A phenylalanine, set on a strand between a glycine and a tyrosine, marked the site on an archaeal AraC effector-binding domain-containing protein. Around it lay a nonpolar patch, flanked by a helix and by loops rich in lysine.

The target's sequence was: MAAAKLEKRKAVTLAYIEYVGSYGTIPFDKYIPRLYEWVKKQKKVMPGFYPICIYYSDPKSTPPEKCRTDVAITVKGKANPEGDIRMRKLPAMTVATLSHKGPASEYQKSYDILMQFVAKKGCVVTGPSMEIYAKKPEMVDGKMIIYAKIMFPVKKVTRKK

The 82-residue minibinder began as: MSFTYDGRRYRIELSAARDGDSLFLRVRLIDEETGRVVLEEAFRAEGFTEAEVEESAEEIKNEPVLRFALELALESLLRRRQ

Co-folded model of the target and the binder:
């Protein structure tokens, strides 16, 4: 059984680009360098290099071309938005989290395990799922292996209707 | 911390650095076989203290999930150099 857990996370500031389109075509290798280069131009922004993707759309009920993702890095400091590069604060929160190691075809299993854990803990999901990437994908035996920490923001259910 | 690009291993160093009165977060990429600094990037840290910049550098070094974004950024810079 994968080791799902609850974890408290501190508030962070994100610099991000919104991508609209299939979750399978997110241009990470284009967007992450753009964010880095934008930070380099700033005088009062340090990069955290902490990549977070925020997935707003349920792929079971959203056409692929309408799915929304924020491709982000953490930063410290402030700057004005520029073009499609925006900044936002991600508040402190409790997350339910699970590490995924495997091909993209197994993501649904990992998400299902994490959702069962959320229910078991008496919690509800309060926002979009997030993924943090621990390292570059690797080709192992002809399959691309992804290393991601999946996070759901949650809160405890404290009363019945 | 280290990574591999195009069959070569690199060491990544992060630290606070000064150039005159200006404070920077400095990133160096060092070829592990030769010991040469192959890339150096600096991020101006106006409005931060040296302690805050060193804390940020240390946080980055201790956060293994940071590697993917850093590797993509550094790969882009290495590709442009070639």
């Amino acid at each position: 059984m994968a080791a799902a857990k609850l974890e408290k996370r501190k508030a962070v500031t994100l610099a991000y680009i919104e991508y609209v389109g299939s979750y399978g075509t997110i241009p990470f290798d284009k967007y992450i360098p753009r964010l880095y280069e934008w930070v380099k131009k700033q005088k009062k922004v340090m990069p955290g290099f902490y990549p977070i993707c925020i997935y707003y759309s349920d792929p079971k009920s959203t056409p692929p071309e309408k799915c929304r993702t924020d491709v982000a890095i953490t930063v410290k400091g402030k700057a004005n938005p520029e073009g499609d590069i925006r900044m936002r604060k991600l508040p402190a929160m409790t997350v339910a989290t699970l590490s995924h190691k495997g091909p993209a075809s197994e993501y649904q299993k990992s998400y299902d395990i994490l959702m069962q854990f959320v229910a078991k803990k008496g919690c509800v999901v309060t926002g979009p799922s997030m993924e943090i990437y621990a390292k570059k994908p690797e080709m192992v035996d002809g399959k691309m292996i992804i290393y991601a920490k999946i996070m759901f923001p949650v809160k405890k259910v404290t009363r019945k209707k | 911390m280290s990574f591999t690009y195009d069959g070569r291993r690199y060491r990544i160093e992060l630290s606070a650095a000064r150039d005159g009165d200006s404070l920077f977060l400095r990133v160096r990429l060092i070829d592990e076989e030769t010991g040469r600094v192959v890339l150096e990037e600096a991020f101006r840290a106006e409005g931060f203290t040296e302690a805050e910049v060193e804390e940020s550098a240390e946080e980055i070094k201790n956060e293994p999930v940071l590697r993917f974004a850093l590797e993509l950024a550094l790969e882009s810079l290495l590709r442009r150099r070639q």

All structures and outcomes here were predicted by computer, and none was measured. Each variant was compared with the parent sequence, the best design up to that point, and its swaps were carried forward only if it improved on that parent.

The first variant combined F43->A and E75->K. The binder's strand residue F43 had rested against target V39, K40, P47 and F49, and its E75 had formed a salt bridge with target K136. Our calculations indicated that the pair strongly disfavored complex formation. No reliable binding mode emerged. Either removing the ring or setting lysine against lysine could have been responsible.

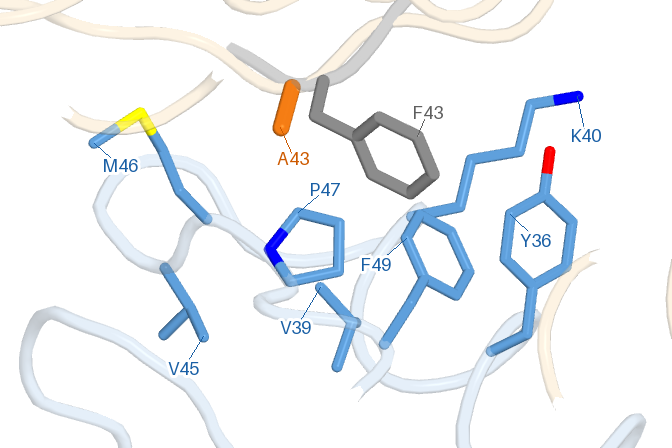
F43->A laid onto the earlier design's pose near target V39, K40, P47 and F49, with the old side chain gray, the new one orange and target residues blue. These views use one predicted model apiece and draw its polar contacts as dashes; the text follows the consensus of the predictions, so the two can differ.

Next came S56->Q, V65->A and S76->D. On the binder's first helix, S56 had touched target M46; on its second, V65 had met target Y50, I132 and A134, and S76 target P33. The variant was predicted to be a stronger binder and became the parent sequence. Q56 hydrogen-bonded to target K76 and the P47 backbone, A65 made a backbone hydrogen bond with target F49, and D76 held no lasting contact. Glutamine's reach and alanine's closer approach may both have helped.

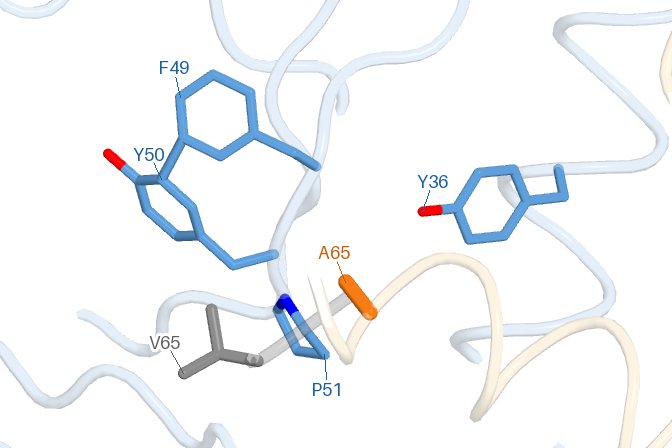
V65->A, with the old binder laid onto the new pose, near target Y36, F49, Y50 and P51.

E41->L and F43->M altered one binder strand, where E41 had paired with target K40 and F43 had covered target V39, K40 and P47. Modelled against the target, this variant showed a large loss in affinity. It found no dependable pose. Greasy, flexible side chains were apparently a poor exchange for a charge and a flat ring.

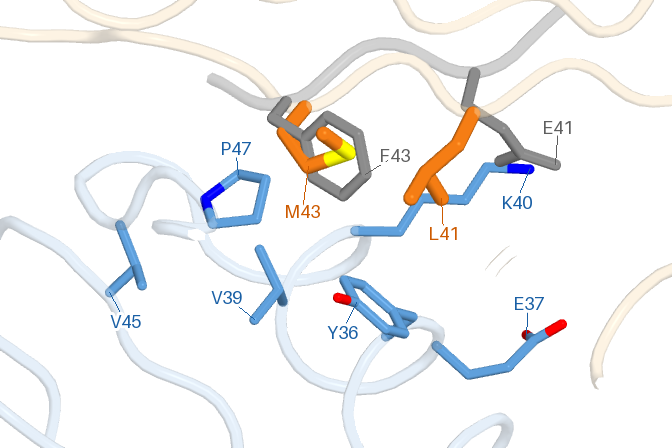
F43->M and E41->L near target Y36, E37, V39, K40 and P47.

Another variant joined E46->R, F48->N and L72->I. In a binder loop, E46 had touched target K43 and K44, and F48 target K44, M46 and K76; the helical L72 had met target D29 and P33. With these swaps in place, the binder was predicted to underperform the parent sequence by far. Its placement was too uncertain to assign contacts. Arginine among lysines and the missing ring were both plausible causes.

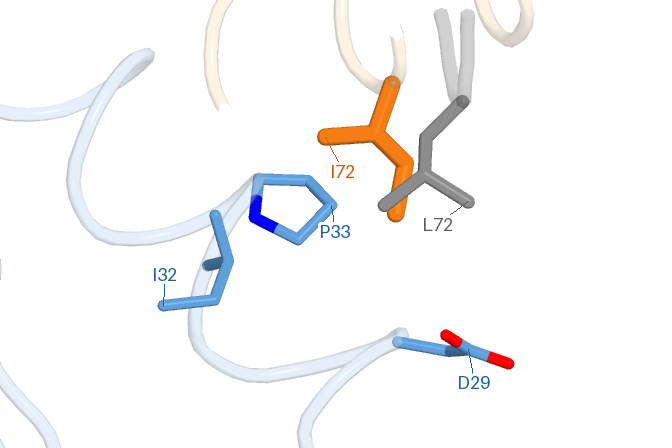
L72->I laid onto the earlier design's pose near target D29, I32 and P33.

L25->A shortened a strand residue lying on target M46 and P47, while A65->V enlarged the alanine bonded to the target's F49 backbone. The calculations indicated that these swaps disfavored binding. A25 kept only M46, and V65 touched target Y50 and I132 without the backbone bond. Thinner packing or a helix held farther from the target strand could explain the decline.

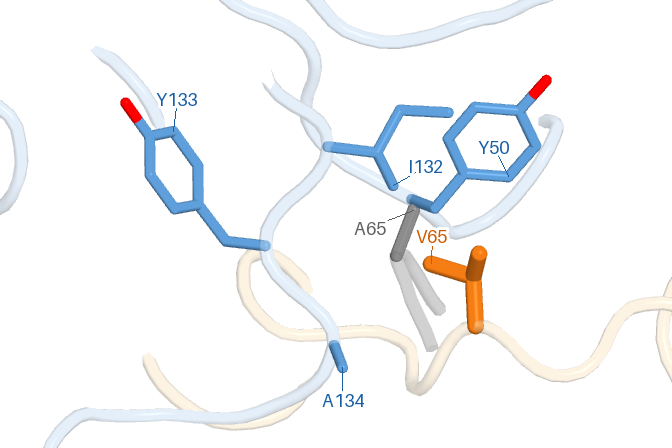
A65->V, with the old binder laid onto the new pose, near target Y50, I132 and A134.

E41->K, I60->L and L72->F followed. E41 had paired with target K40, I60 had covered target G48 and F49, and L72 had met target D29 and P33. This variant was computed to be a weaker binder. K41 formed a salt bridge with target E37 but sat beside the like charge of K40. L60 kept its partners, and F72 touched target F28, D29 and K136. The new ion pair may not have repaid the old one.

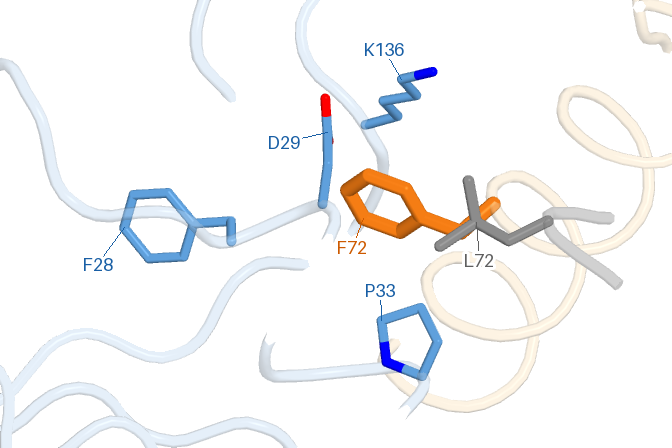
L72->F near target F28, D29, P33 and K136.

In the variant L14->I, L66->A and R67->Q, only L66 had been in steady reach of the target, grazing F49 from the second helix. The prediction was a large gain in affinity, and this became the parent sequence. A66 settled against target F49, as did binder L70, while binder A69 met target P51 and binder E63 hydrogen-bonded to target Y50. Less bulk at 66 probably let the helix seat better, though I14 and Q67, still out of contact, could have acted indirectly.

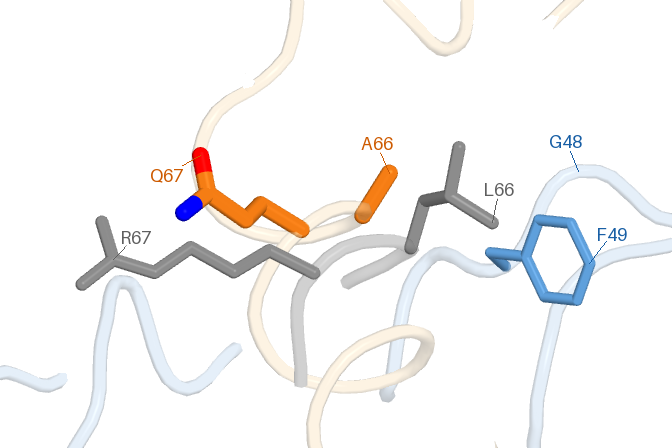
L66->A and R67->Q, with the old binder laid onto the new pose, near target G48 and F49.

F43->Y was tried with E71->D and D76->S. F43 had spanned target Y36, V39, K40, P47 and F49, E71 had formed a salt bridge with target K136, and D76 had touched target P33. With these swaps, the binder was expected to underperform its parent. Y43 lost Y36 and F49, D71 lost K136, and S76 stayed on P33. The added hydroxyl may have fitted the nonpolar patch poorly, and aspartate was probably too short to reach the lysine.

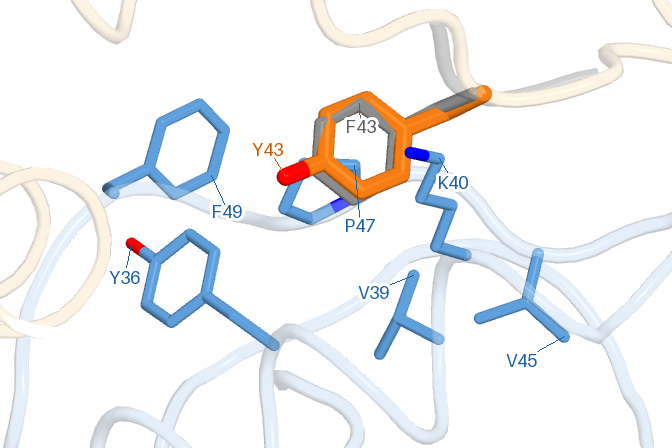
F43->Y near target Y36, V39, K40, P47 and F49.

E46->G and A69->T changed a loop residue touching target K43 and K44 and a helix residue lying on target F49 and P51. Our calculations indicated that the pair favored complex formation, and both swaps entered the parent sequence. G46 kept the backbone hydrogen bond to K43, which needed no side chain. T69 nestled against target I32, F49 and I73 and hydrogen-bonded to the F49 backbone. Threonine's methyl and hydroxyl seemed well matched to this spot, although the glycine may have shared the credit.

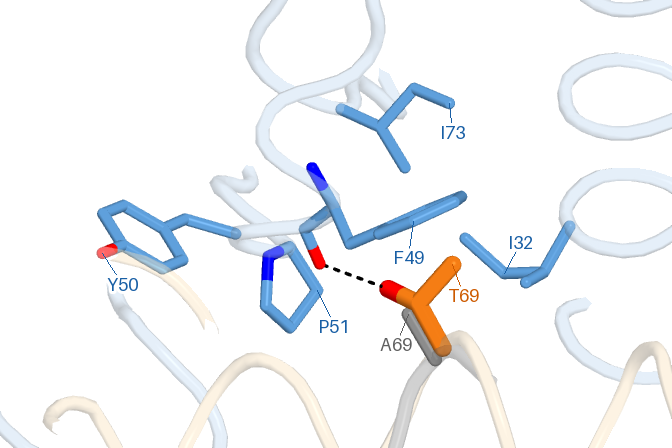
A69->T near target I32, F49, P51 and I73.

A42->P and A73->L replaced a strand alanine that brushed target K40 and a helix alanine facing target Y36. The variant was predicted to be a far weaker binder. P42 still only brushed K40. L73 reached target F49 as well as Y36, but binder E41 and F43 both lost Y36, suggesting that leucine crowded its neighbors off the tyrosine.

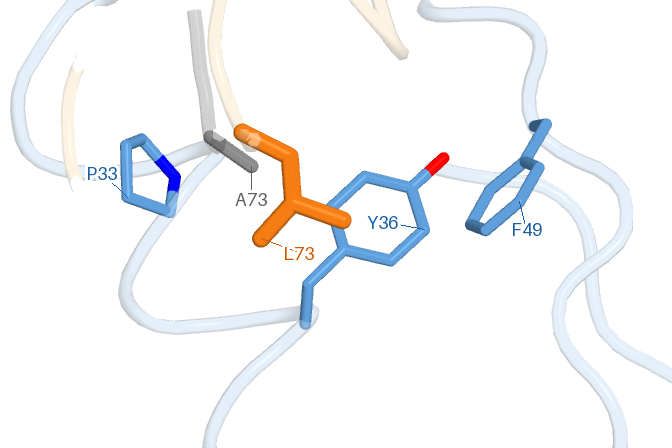
A73->L near target P33, Y36 and F49.

A42->P was then combined with I60->T and E71->Q, where I60 had covered target G48 and F49 and E71 had touched target K136. The modelled result was essentially no change in affinity, so the parent sequence stood. P42 remained marginal, T60 kept F49, and Q71 kept K136. Proline's apparent tolerance here pointed to A73->L as the costlier swap in the preceding variant.

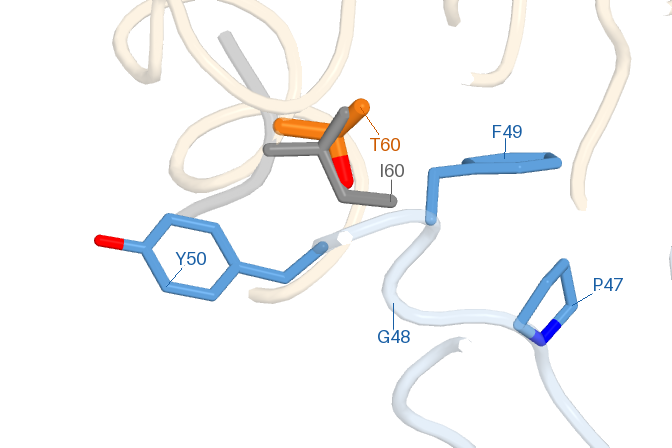
I60->T near target P47, G48, F49 and Y50.

E59->M and L72->F changed a first-helix glutamate that skimmed target K76 and the leucine now lying on target F28 and I32. With both in place, the binder roughly matched its parent in the predictions and was not adopted. M59 made no lasting contact, while F72 added target D29 and K136 to no net benefit. Position 72 evidently had room for a ring, which made E41->K or I60->L the likelier liability in the earlier F72 variant.

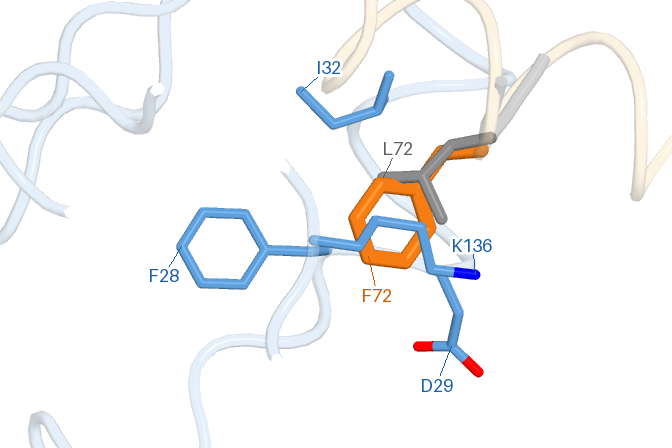
L72->F near target F28, D29, I32 and K136.

E41->M was paired with A73->L. E41 had held a salt bridge to target K40 and a hydrogen bond to target Y36, the ring on which A73 rested. The calculations indicated that this combination strongly disfavored binding. M41 touched only target F49, L73 spread over target P33, Y36 and F49, and binder F43 again lost Y36. Missing polar bonds and crowding may have compounded each other.

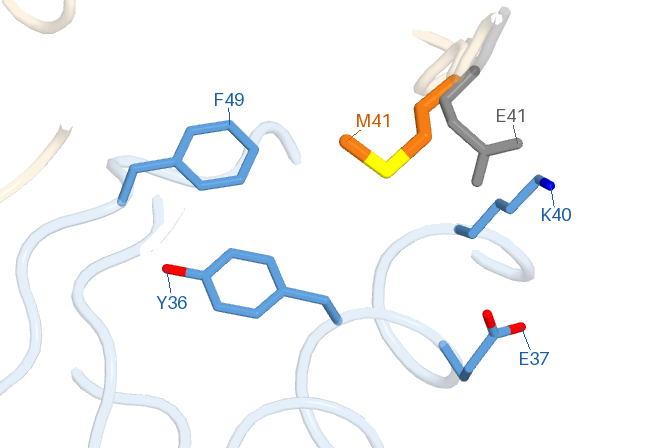
E41->M near target Y36, E37, K40 and F49.

E41->M also appeared with Y5->V and E71->Q. Y5, on the first strand, had no steady target contact, E41 had bridged target Y36 and K40, and E71 had touched target K136. This variant was computed to be a much weaker binder. M41 and Q71 only grazed their lysines, V5 stayed clear of the target, and binder V27 and F43 lost target F49. Since Q71 had been tolerated before, suspicion fell on the loss of E41, though V5 might have disturbed the fold.

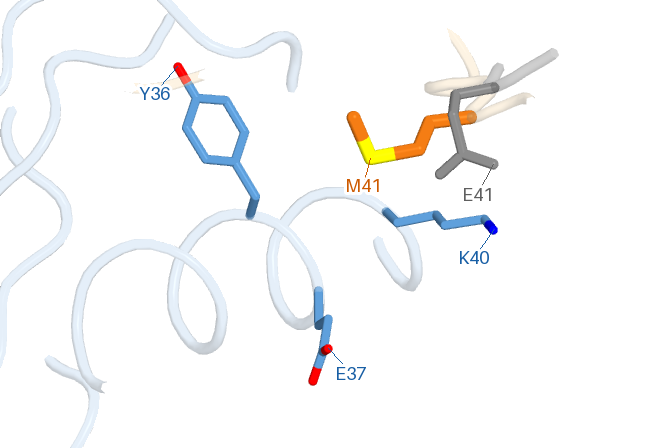
E41->M near target Y36, E37 and K40.

V27->L, I60->T and A73->L altered a strand residue on target F49, the isoleucine over target G48 and F49, and the alanine on target Y36. Against the target, the variant showed a large predicted loss in affinity. L27 and T60 still touched F49 and L73 still touched Y36, but binder E41 lost its hydrogen bond to that tyrosine. Crowding by L73 was again the likely cause, with a possible contribution from L27.

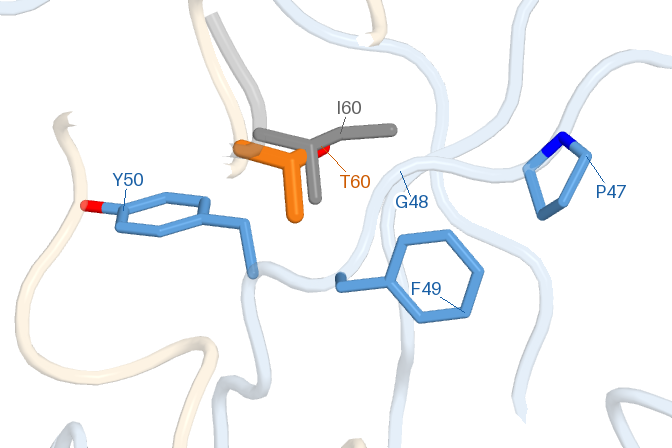
I60->T near target P47, G48, F49 and Y50.

The best design overall carried S56->Q, V65->A, S76->D, L14->I, L66->A, R67->Q, E46->G and A69->T. It was predicted to bind far better than the starting design, with a confidently modelled interface.

Its sequence was: MSFTYDGRRYRIEISAARDGDSLFLRVRLIDEETGRVVLEEAFRAGGFTEAEVEEQAEEIKNEPAAQFTLELALEDLLRRRQ

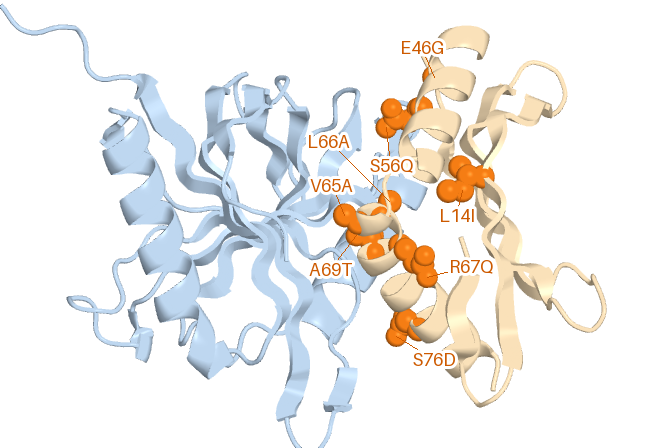
The whole final complex, with the target pale blue, the binder pale orange and side chains that differ from the start as orange spheres.

The predictions favored a binder that surrounded target F49 with nonpolar side chains, supplied by V27, F43, I60, A66 and L70, with L25 and F48 covering target M46 nearby. Phenylalanine was preferred at 43, where variants with alanine, methionine or tyrosine all fared worse. The second helix did best with small residues facing the target: alanine at 65, 66 and 73, and threonine at 69. Hydrogen bonds from binder G46, Q56 and T69 reached the target's exposed backbone, while glutamates at 41 and 75 met target K40 and K136. Positions 42, 59, 60, 71 and 72 accepted some change. The swaps to avoid were leucine at 73, replacement of E41 or F43, and probably positive charge beside the target's lysines. Because no swap was tested alone, these preferences remained inferences, firmest where several variants agreed.